# Minibinder variants against an Arcanobacterium ribonuclease P protein

An arginine stands out on one strand of the target, the protein component of ribonuclease P from Arcanobacterium. The starting design, a 64-residue minibinder, meets this one residue with hydrogen bonds, a salt bridge and an aromatic ring.

Target sequence: MLPAANRMRKSGEFSQVFRHGKRSGNQFLVVHTLCDGQVNEAGLDEVGFVVDKKIGFVVGKAVGNSVVRHRVTRKLRHILRNYVDDLECDALVIRALSPAAGADFHTLEKALVREFRRLNILQESR

Starting design: SEAEKQRVALSDADFLVDIFRREGFSRSAARRAFEDWAEMTRRDLGSERAVELFTERGEAYLNQ

Structure prediction before any mutation:
Amino acid sequence: MLPAANRMRKSGEFSQVFRHGKRSGNQFLVVHTLCDGQVNEAGLDEVGFVVDKKIGFVVGKAVGNSVVRHRVTRKLRHILRNYVDDLECDALVIRALSPAAGADFHTLEKALVREFRRLNILQESR
Amino acid sequence: SEAEKQRVALSDADFLVDIFRREGFSRSAARRAFEDWAEMTRRDLGSERAVELFTERGEAYLNQ
């Protein structure tokens, strides 16, 4: 599961990413990212304190009923746990589209990584 | 500003249309995505006019 320190909770944080961030999407999901320069590459703010990356998820009624939505959200949280340290962004919001309802874990992971690469936010070491 | 909110809303609609055309969404799947996105746009921007513009552009795509 994605650590609590990395979970986006405040509606204002979602709004900032949507209004000012960059985005890229495919048939399964849209990735919004905000890299507004509040923290440096070491994850510190201008004063030098550690600032955790915030990752939010939007899985709406188009994806399905509450059972389906929770299942999709859980898959996305598990995927993001493995990538959070490799993402070069201050905030990230993943918005699921209706085809995500039928997608397995590996399909969603490939979809996310594709968009991370398109946005140039994935730190890759081969 | 209200003009900026309207530009954002139209940009969002065009972005979704691009995805739908590229990925081949069914008309019903596209409609659901527009409806979900419209609800969030209303809460985020607080502009009924911006939502109207978003919705009008989405309907234009869905009805072609």

All structures and binding effects here are computed, not measured, and may be mistaken. Every substitution is in the binder and is made on the best design so far.

## 1. D36L

Predicted binding by the D36L variant trails that of the starting design. Binder D36, in helix 2, lies against target G60 and A62, whereas the leucine variant has no reliable placement. This glycine and alanine surface may favor a small polar partner.

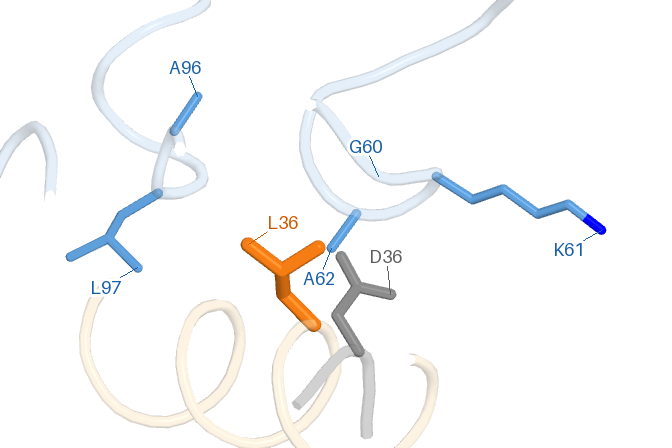
D36L near target G60, K61 and A62, with the old side chain gray, the new one orange and target residues blue. Throughout, dashed lines are the polar contacts of just the one model drawn; some don't hold up in repeat predictions, and the text doesn't count them.

## 2. I19Q

With I19Q, the complex is expected to form less readily. The helix 1 isoleucine rests on target G25 and N26, and the pose becomes uncertain with glutamine. A flexible amide probably covers this stretch of strand less well than a branched hydrocarbon.

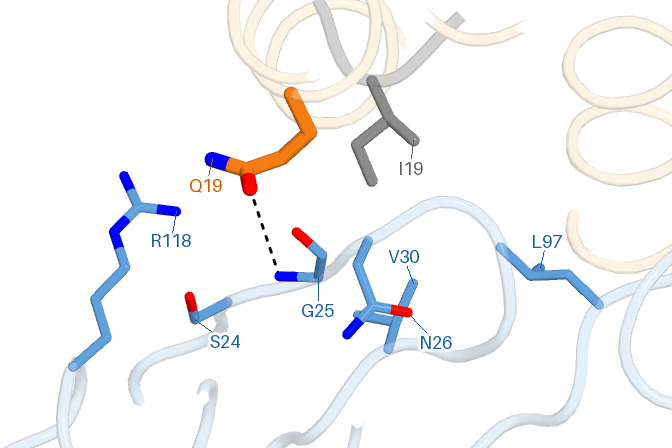
I19Q beside target G25, N26 and L97.

## 3. F15D

For F15D, modelled binding suffers. The helix 1 ring sits against target R23, S24 and V30, but the aspartate's contacts cannot be assigned. Any attraction to the arginine apparently fails to repay the lost nonpolar surface.

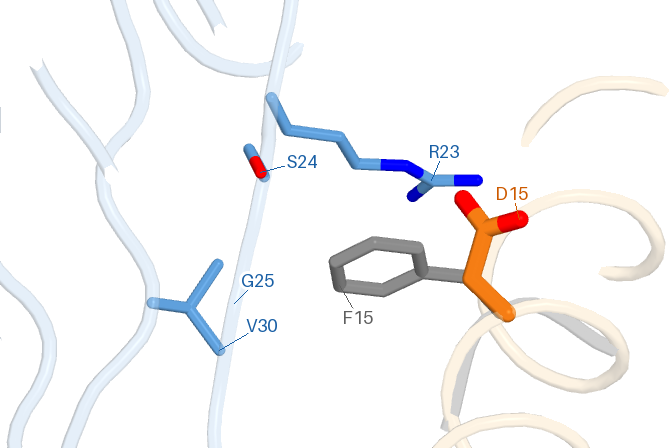
F15D laid onto the earlier design's pose, with target R23, S24 and V30.

## 4. E23Q

E23Q is predicted to be affinity-reducing. Binder E23, in helix 1, touches target N26 and Q27, while the glutamine variant docks ambiguously. The side chains are similar in size, which points to charge, although these neutral partners do not explain why.

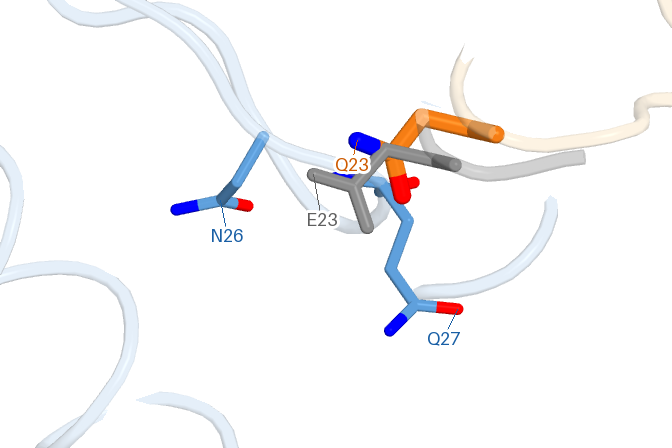
E23Q next to target N26 and Q27.

## 5. D12P/F15R/L45F

Computed binding by D12P/F15R/L45F falls below that of the starting design, and no dependable pose emerges. Proline removes binder D12's salt bridge to target R23 and may distort helix 1, while F15R puts a positive charge near that same arginine. Binder L45, in helix 2, originally only grazes target R19. The effects cannot be separated.

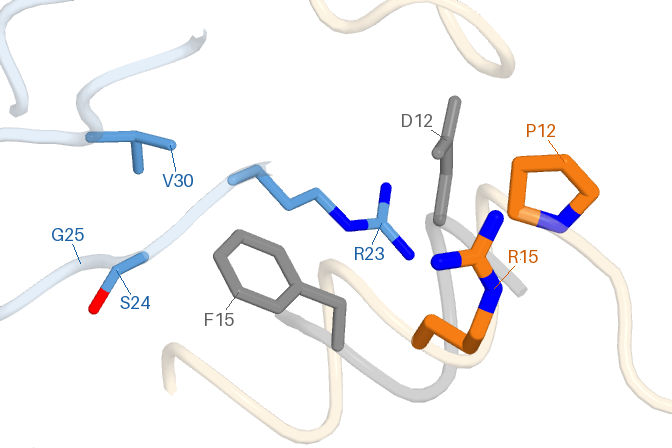
F15R and D12P superimposed on the earlier design's pose, near target R23, S24 and V30.

## 6. F15L/F25V/D36L

With F15L/F25V/D36L, the modelled complex forms less readily, and its geometry is unresolved. Smaller side chains replace the F15 ring on target R23, S24 and V30 and the ring of binder loop residue F25 on target Q27, L97 and P99. D36L is already unfavorable alone, so the cost of losing the rings is unclear.

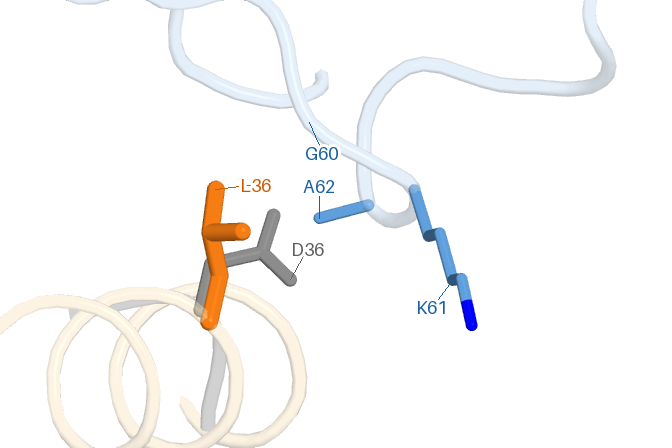
The D36L substitution of this variant, with target G60, K61 and A62.

## 7. D36Y

For D36Y, predicted binding weakens. Aspartate's contact with target G60 and A62 gives way to an ill-defined arrangement. Like leucine, tyrosine adds bulk and removes charge, and either change could be responsible.

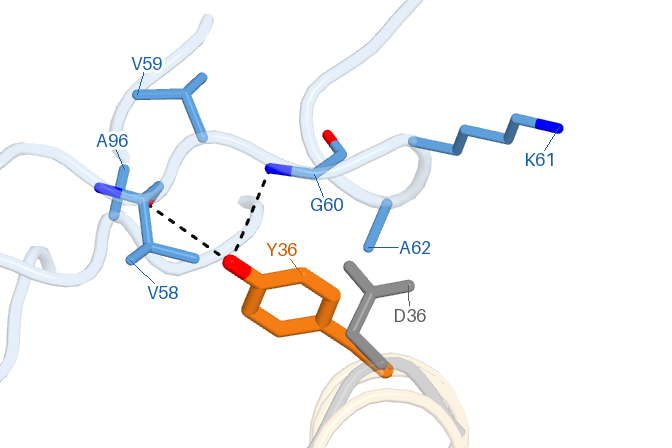
D36Y among target V58, G60, K61 and A62.

## 8. A29Y

A29Y is computed to be affinity-reducing. The helix 2 alanine just brushes target S98, and the tyrosine variant cannot be placed with confidence. There may be too little room for a ring beside this part of the target. The starting design remains the best so far.

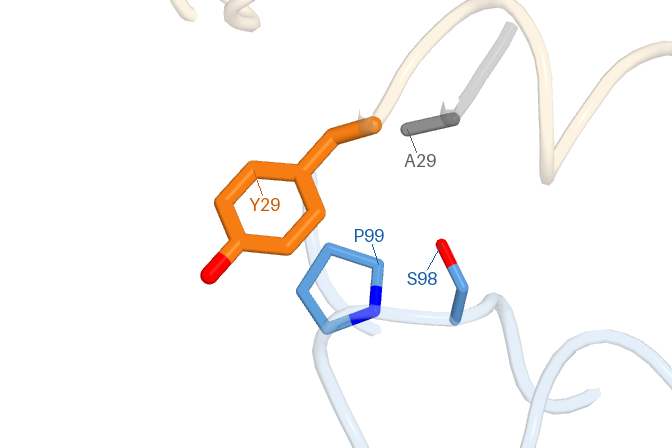
A29Y beside target S98 and P99.

## 9. R32A

Predicted binding by R32A surpasses that of the starting design. In helix 2, arginine and alanine both touch target A62, so the contacts do not explain the gain. Removing a positive charge near a target rich in arginine and lysine may ease repulsion. R32A is carried forward.

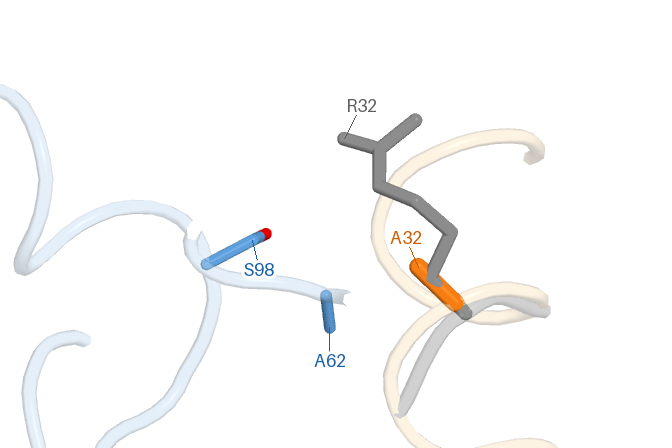
R32A with target A62 and S98.

## 10. D44E

With D44E, the complex is expected to form less readily than with R32A alone. In that design, D44 of helix 2 hydrogen-bonds to target S15 and lies against S15 and F18. The glutamate variant has no settled pose. As the charge is unchanged, the extra length plausibly spoils the fit.

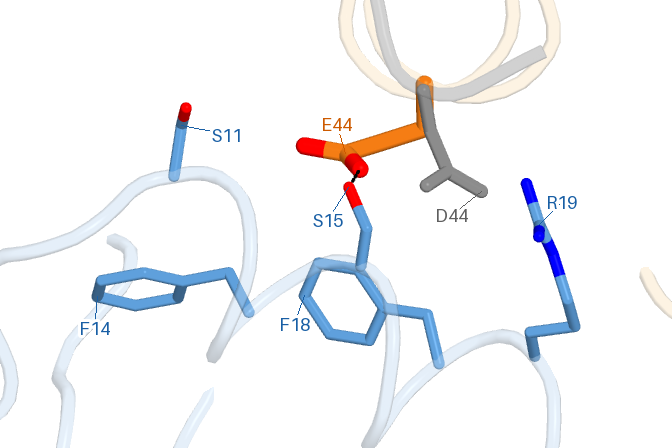
D44E near target S15, F18 and R19.

## 11. F15Q/I19L/W37Q

For F15Q/I19L/W37Q, modelled binding suffers greatly, and the new contacts are uncertain. Beforehand, binder F15 covers target R23, S24 and V30, binder I19 meets target G25, and W37 in helix 2 spans target V30, H32 and R95. Trading both aromatics for amides probably strips away central packing, though no substitution is isolated.

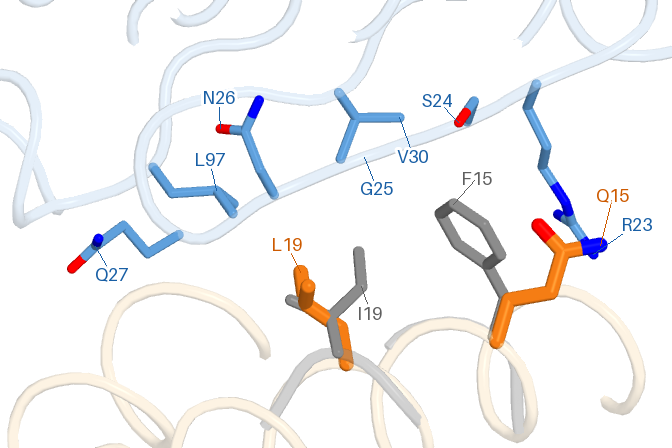
F15Q and I19L laid onto the earlier design's pose, with target R23, G25 and V30.

## 12. E23L

E23L is predicted to be strongly affinity-reducing. Glutamate lies along target N26 and Q27, whereas leucine yields no trustworthy pose. Together with E23Q, this suggests that the position favors an acid, perhaps because of the target's overall positive charge.

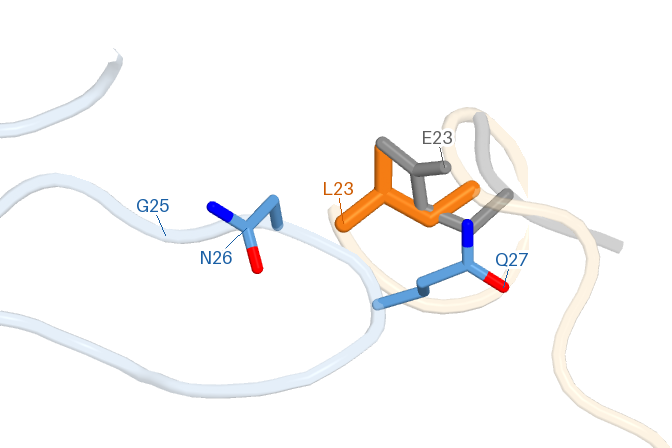
E23L superimposed on the earlier design's pose, beside target G25, N26 and Q27.

## 13. A33D

Computed binding by A33D far surpasses that of the best design so far. The helix 2 alanine scarcely reaches target A62 and L97. Aspartate settles against target L97 and S98 and hydrogen-bonds to both the backbone and side chain of S98. These bonds likely anchor a previously loose part of the interface. A33D is kept alongside R32A.

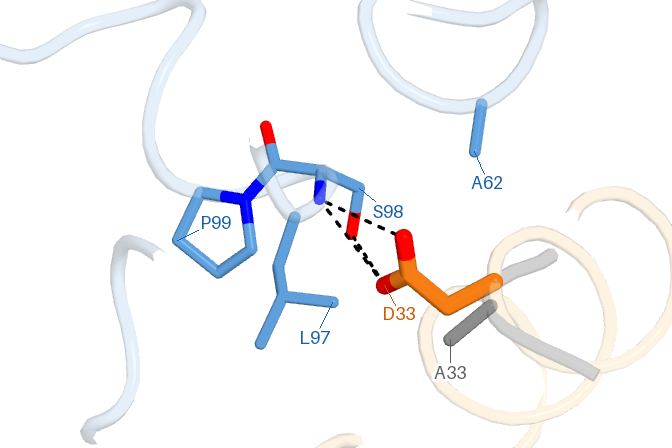
A33D with target A62, L97, S98 and P99.

## 14. S11Q/L16F/D33V

With S11Q/L16F/D33V, the modelled complex forms far less readily and lacks a clear geometry. In helix 1, the substitutions replace S11, which hydrogen-bonds to target R23, and enlarge L16, which skims target L97. Valine's side chain cannot make binder D33's hydrogen bonds to target S98. That loss probably contributes, but its share is unknown.

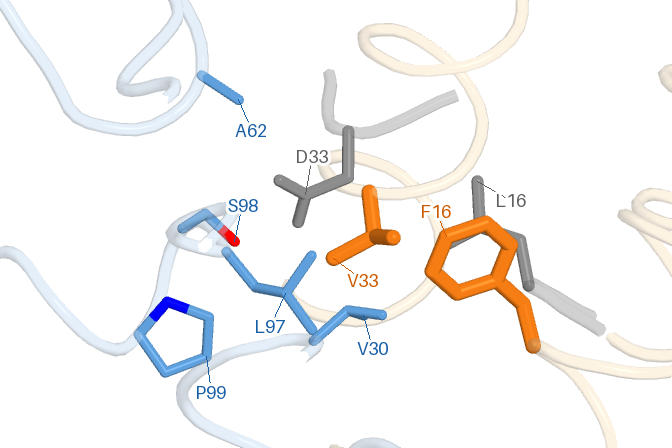
D33V and L16F near target V30, L97 and S98.

## 15. V8L/V17I/D44I

For V8L/V17I/D44I, predicted binding improves. Binder position 44 gives up a hydrogen bond to target S15 and a salt bridge to target R19. Isoleucine instead nestles against target F14, S15 and F18, retaining the backbone hydrogen bond to R19. In helix 1, L8 reaches target R19 where valine has no lasting contact, while position 17 has no stable partner before or after.

Elsewhere, binder W37 gains target L97 and binder L45 gains target R19, but binder E23 loses target N26 and binder K5 nears the like-charged R19. Added nonpolar packing plausibly outweighs these costs, though no single substitution can be credited. All three are carried forward.

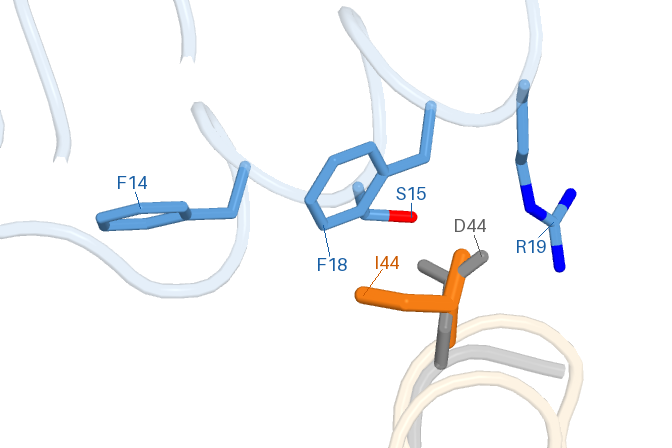
D44I among target F14, S15, F18 and R19.

## 16. I44K

I44K is computed to be affinity-reducing. Lysine keeps contact with target F18 but loses F14, S15 and the backbone hydrogen bond to R19. A long, positive side chain seems poorly suited to an aromatic patch bordered by arginine, and isoleucine stays.

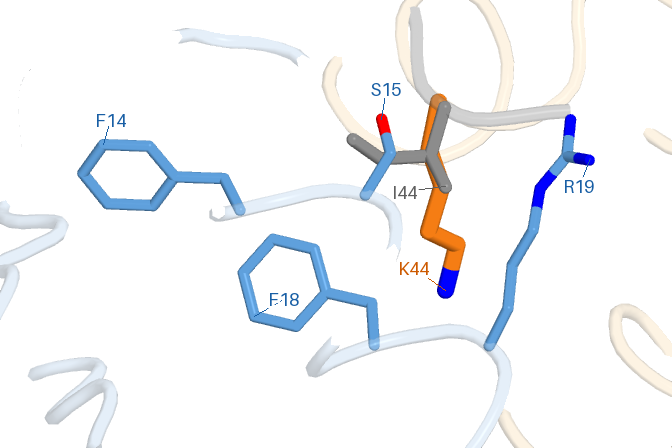
I44K with target F14, S15, F18 and R19.

## 17. I19K/I44T/L45K

Predicted binding by I19K/I44T/L45K trails that of the best design so far. Binder K19 hydrogen-bonds to the target G25 backbone and touches N26, but leaves L97 and approaches the positive R118. Binder T44 keeps target S15 and F18, loses F14, and shifts its backbone hydrogen bond from R19 to S15. Binder K45 loses leucine's contact with target R19.

Binder W37 also loses target L97, while binder R22 is no longer close to target R118. Reduced packing and added positive charge may both contribute to the decline.

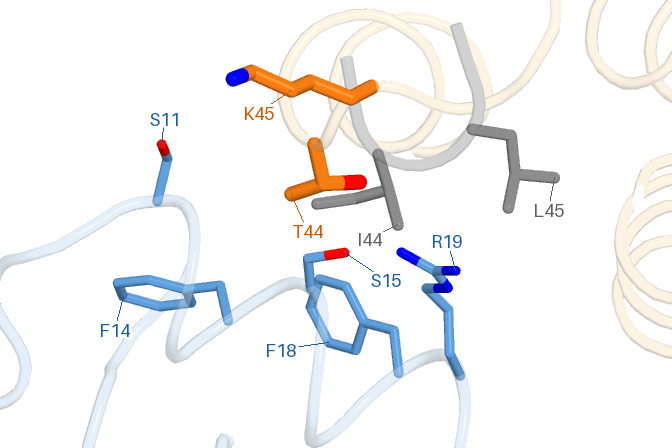
I44T and L45K near target F14, S15, F18 and R19.

## The best design and what the target favors

The best design overall is variant 15, which carries V8L/V17I/R32A/A33D/D44I. Its predicted binding is far better than that of the starting design, and its interface is modelled with confidence.

Final sequence: SEAEKQRLALSDADFLIDIFRREGFSRSAARADFEDWAEMTRRILGSERAVELFTERGEAYLNQ

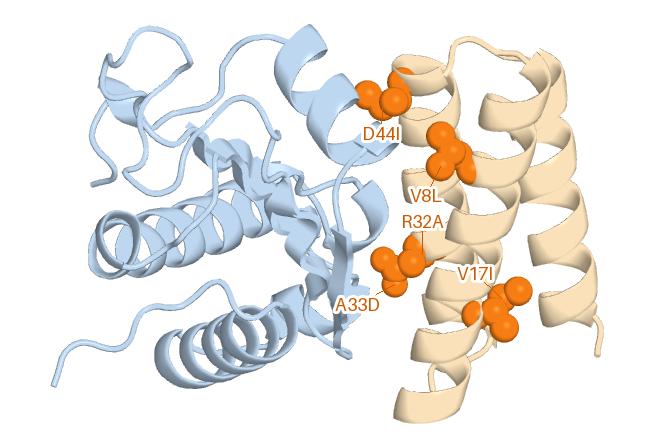
The whole final complex, with the target pale blue, the binder pale orange and side chains that differ from the start as orange spheres.

The predictions favor a nonpolar core on the binder: F15 on target R23, S24 and V30, I19 on target G25 and L97, and W37 on target V30, R95 and L97. Binder F25 and M40 extend this surface. W37 and F25 are changed only in combinations, however, and M40 is untested. At binder position 44, a branched hydrophobic side chain appears to suit target F14 and F18, with binder L8 and L45 against the adjacent R19.

Around this core, the predictions favor well-placed acids. Binder D33 hydrogen-bonds to target S98, binder D36 to the backbone of target K61 and A62, and binder E23 lies against target Q27. Binder S11 and D12 hold target R23, and alanine is preferred to arginine at binder position 32.

On the binder, the predictions argue against polar replacements at 15 and 19, a bulky ring at 29, loss of the acids at 23, 33 and 36, and long charged side chains at 44. New positive charge near target R19, R23 or R118 also appears only in variants predicted to bind less well.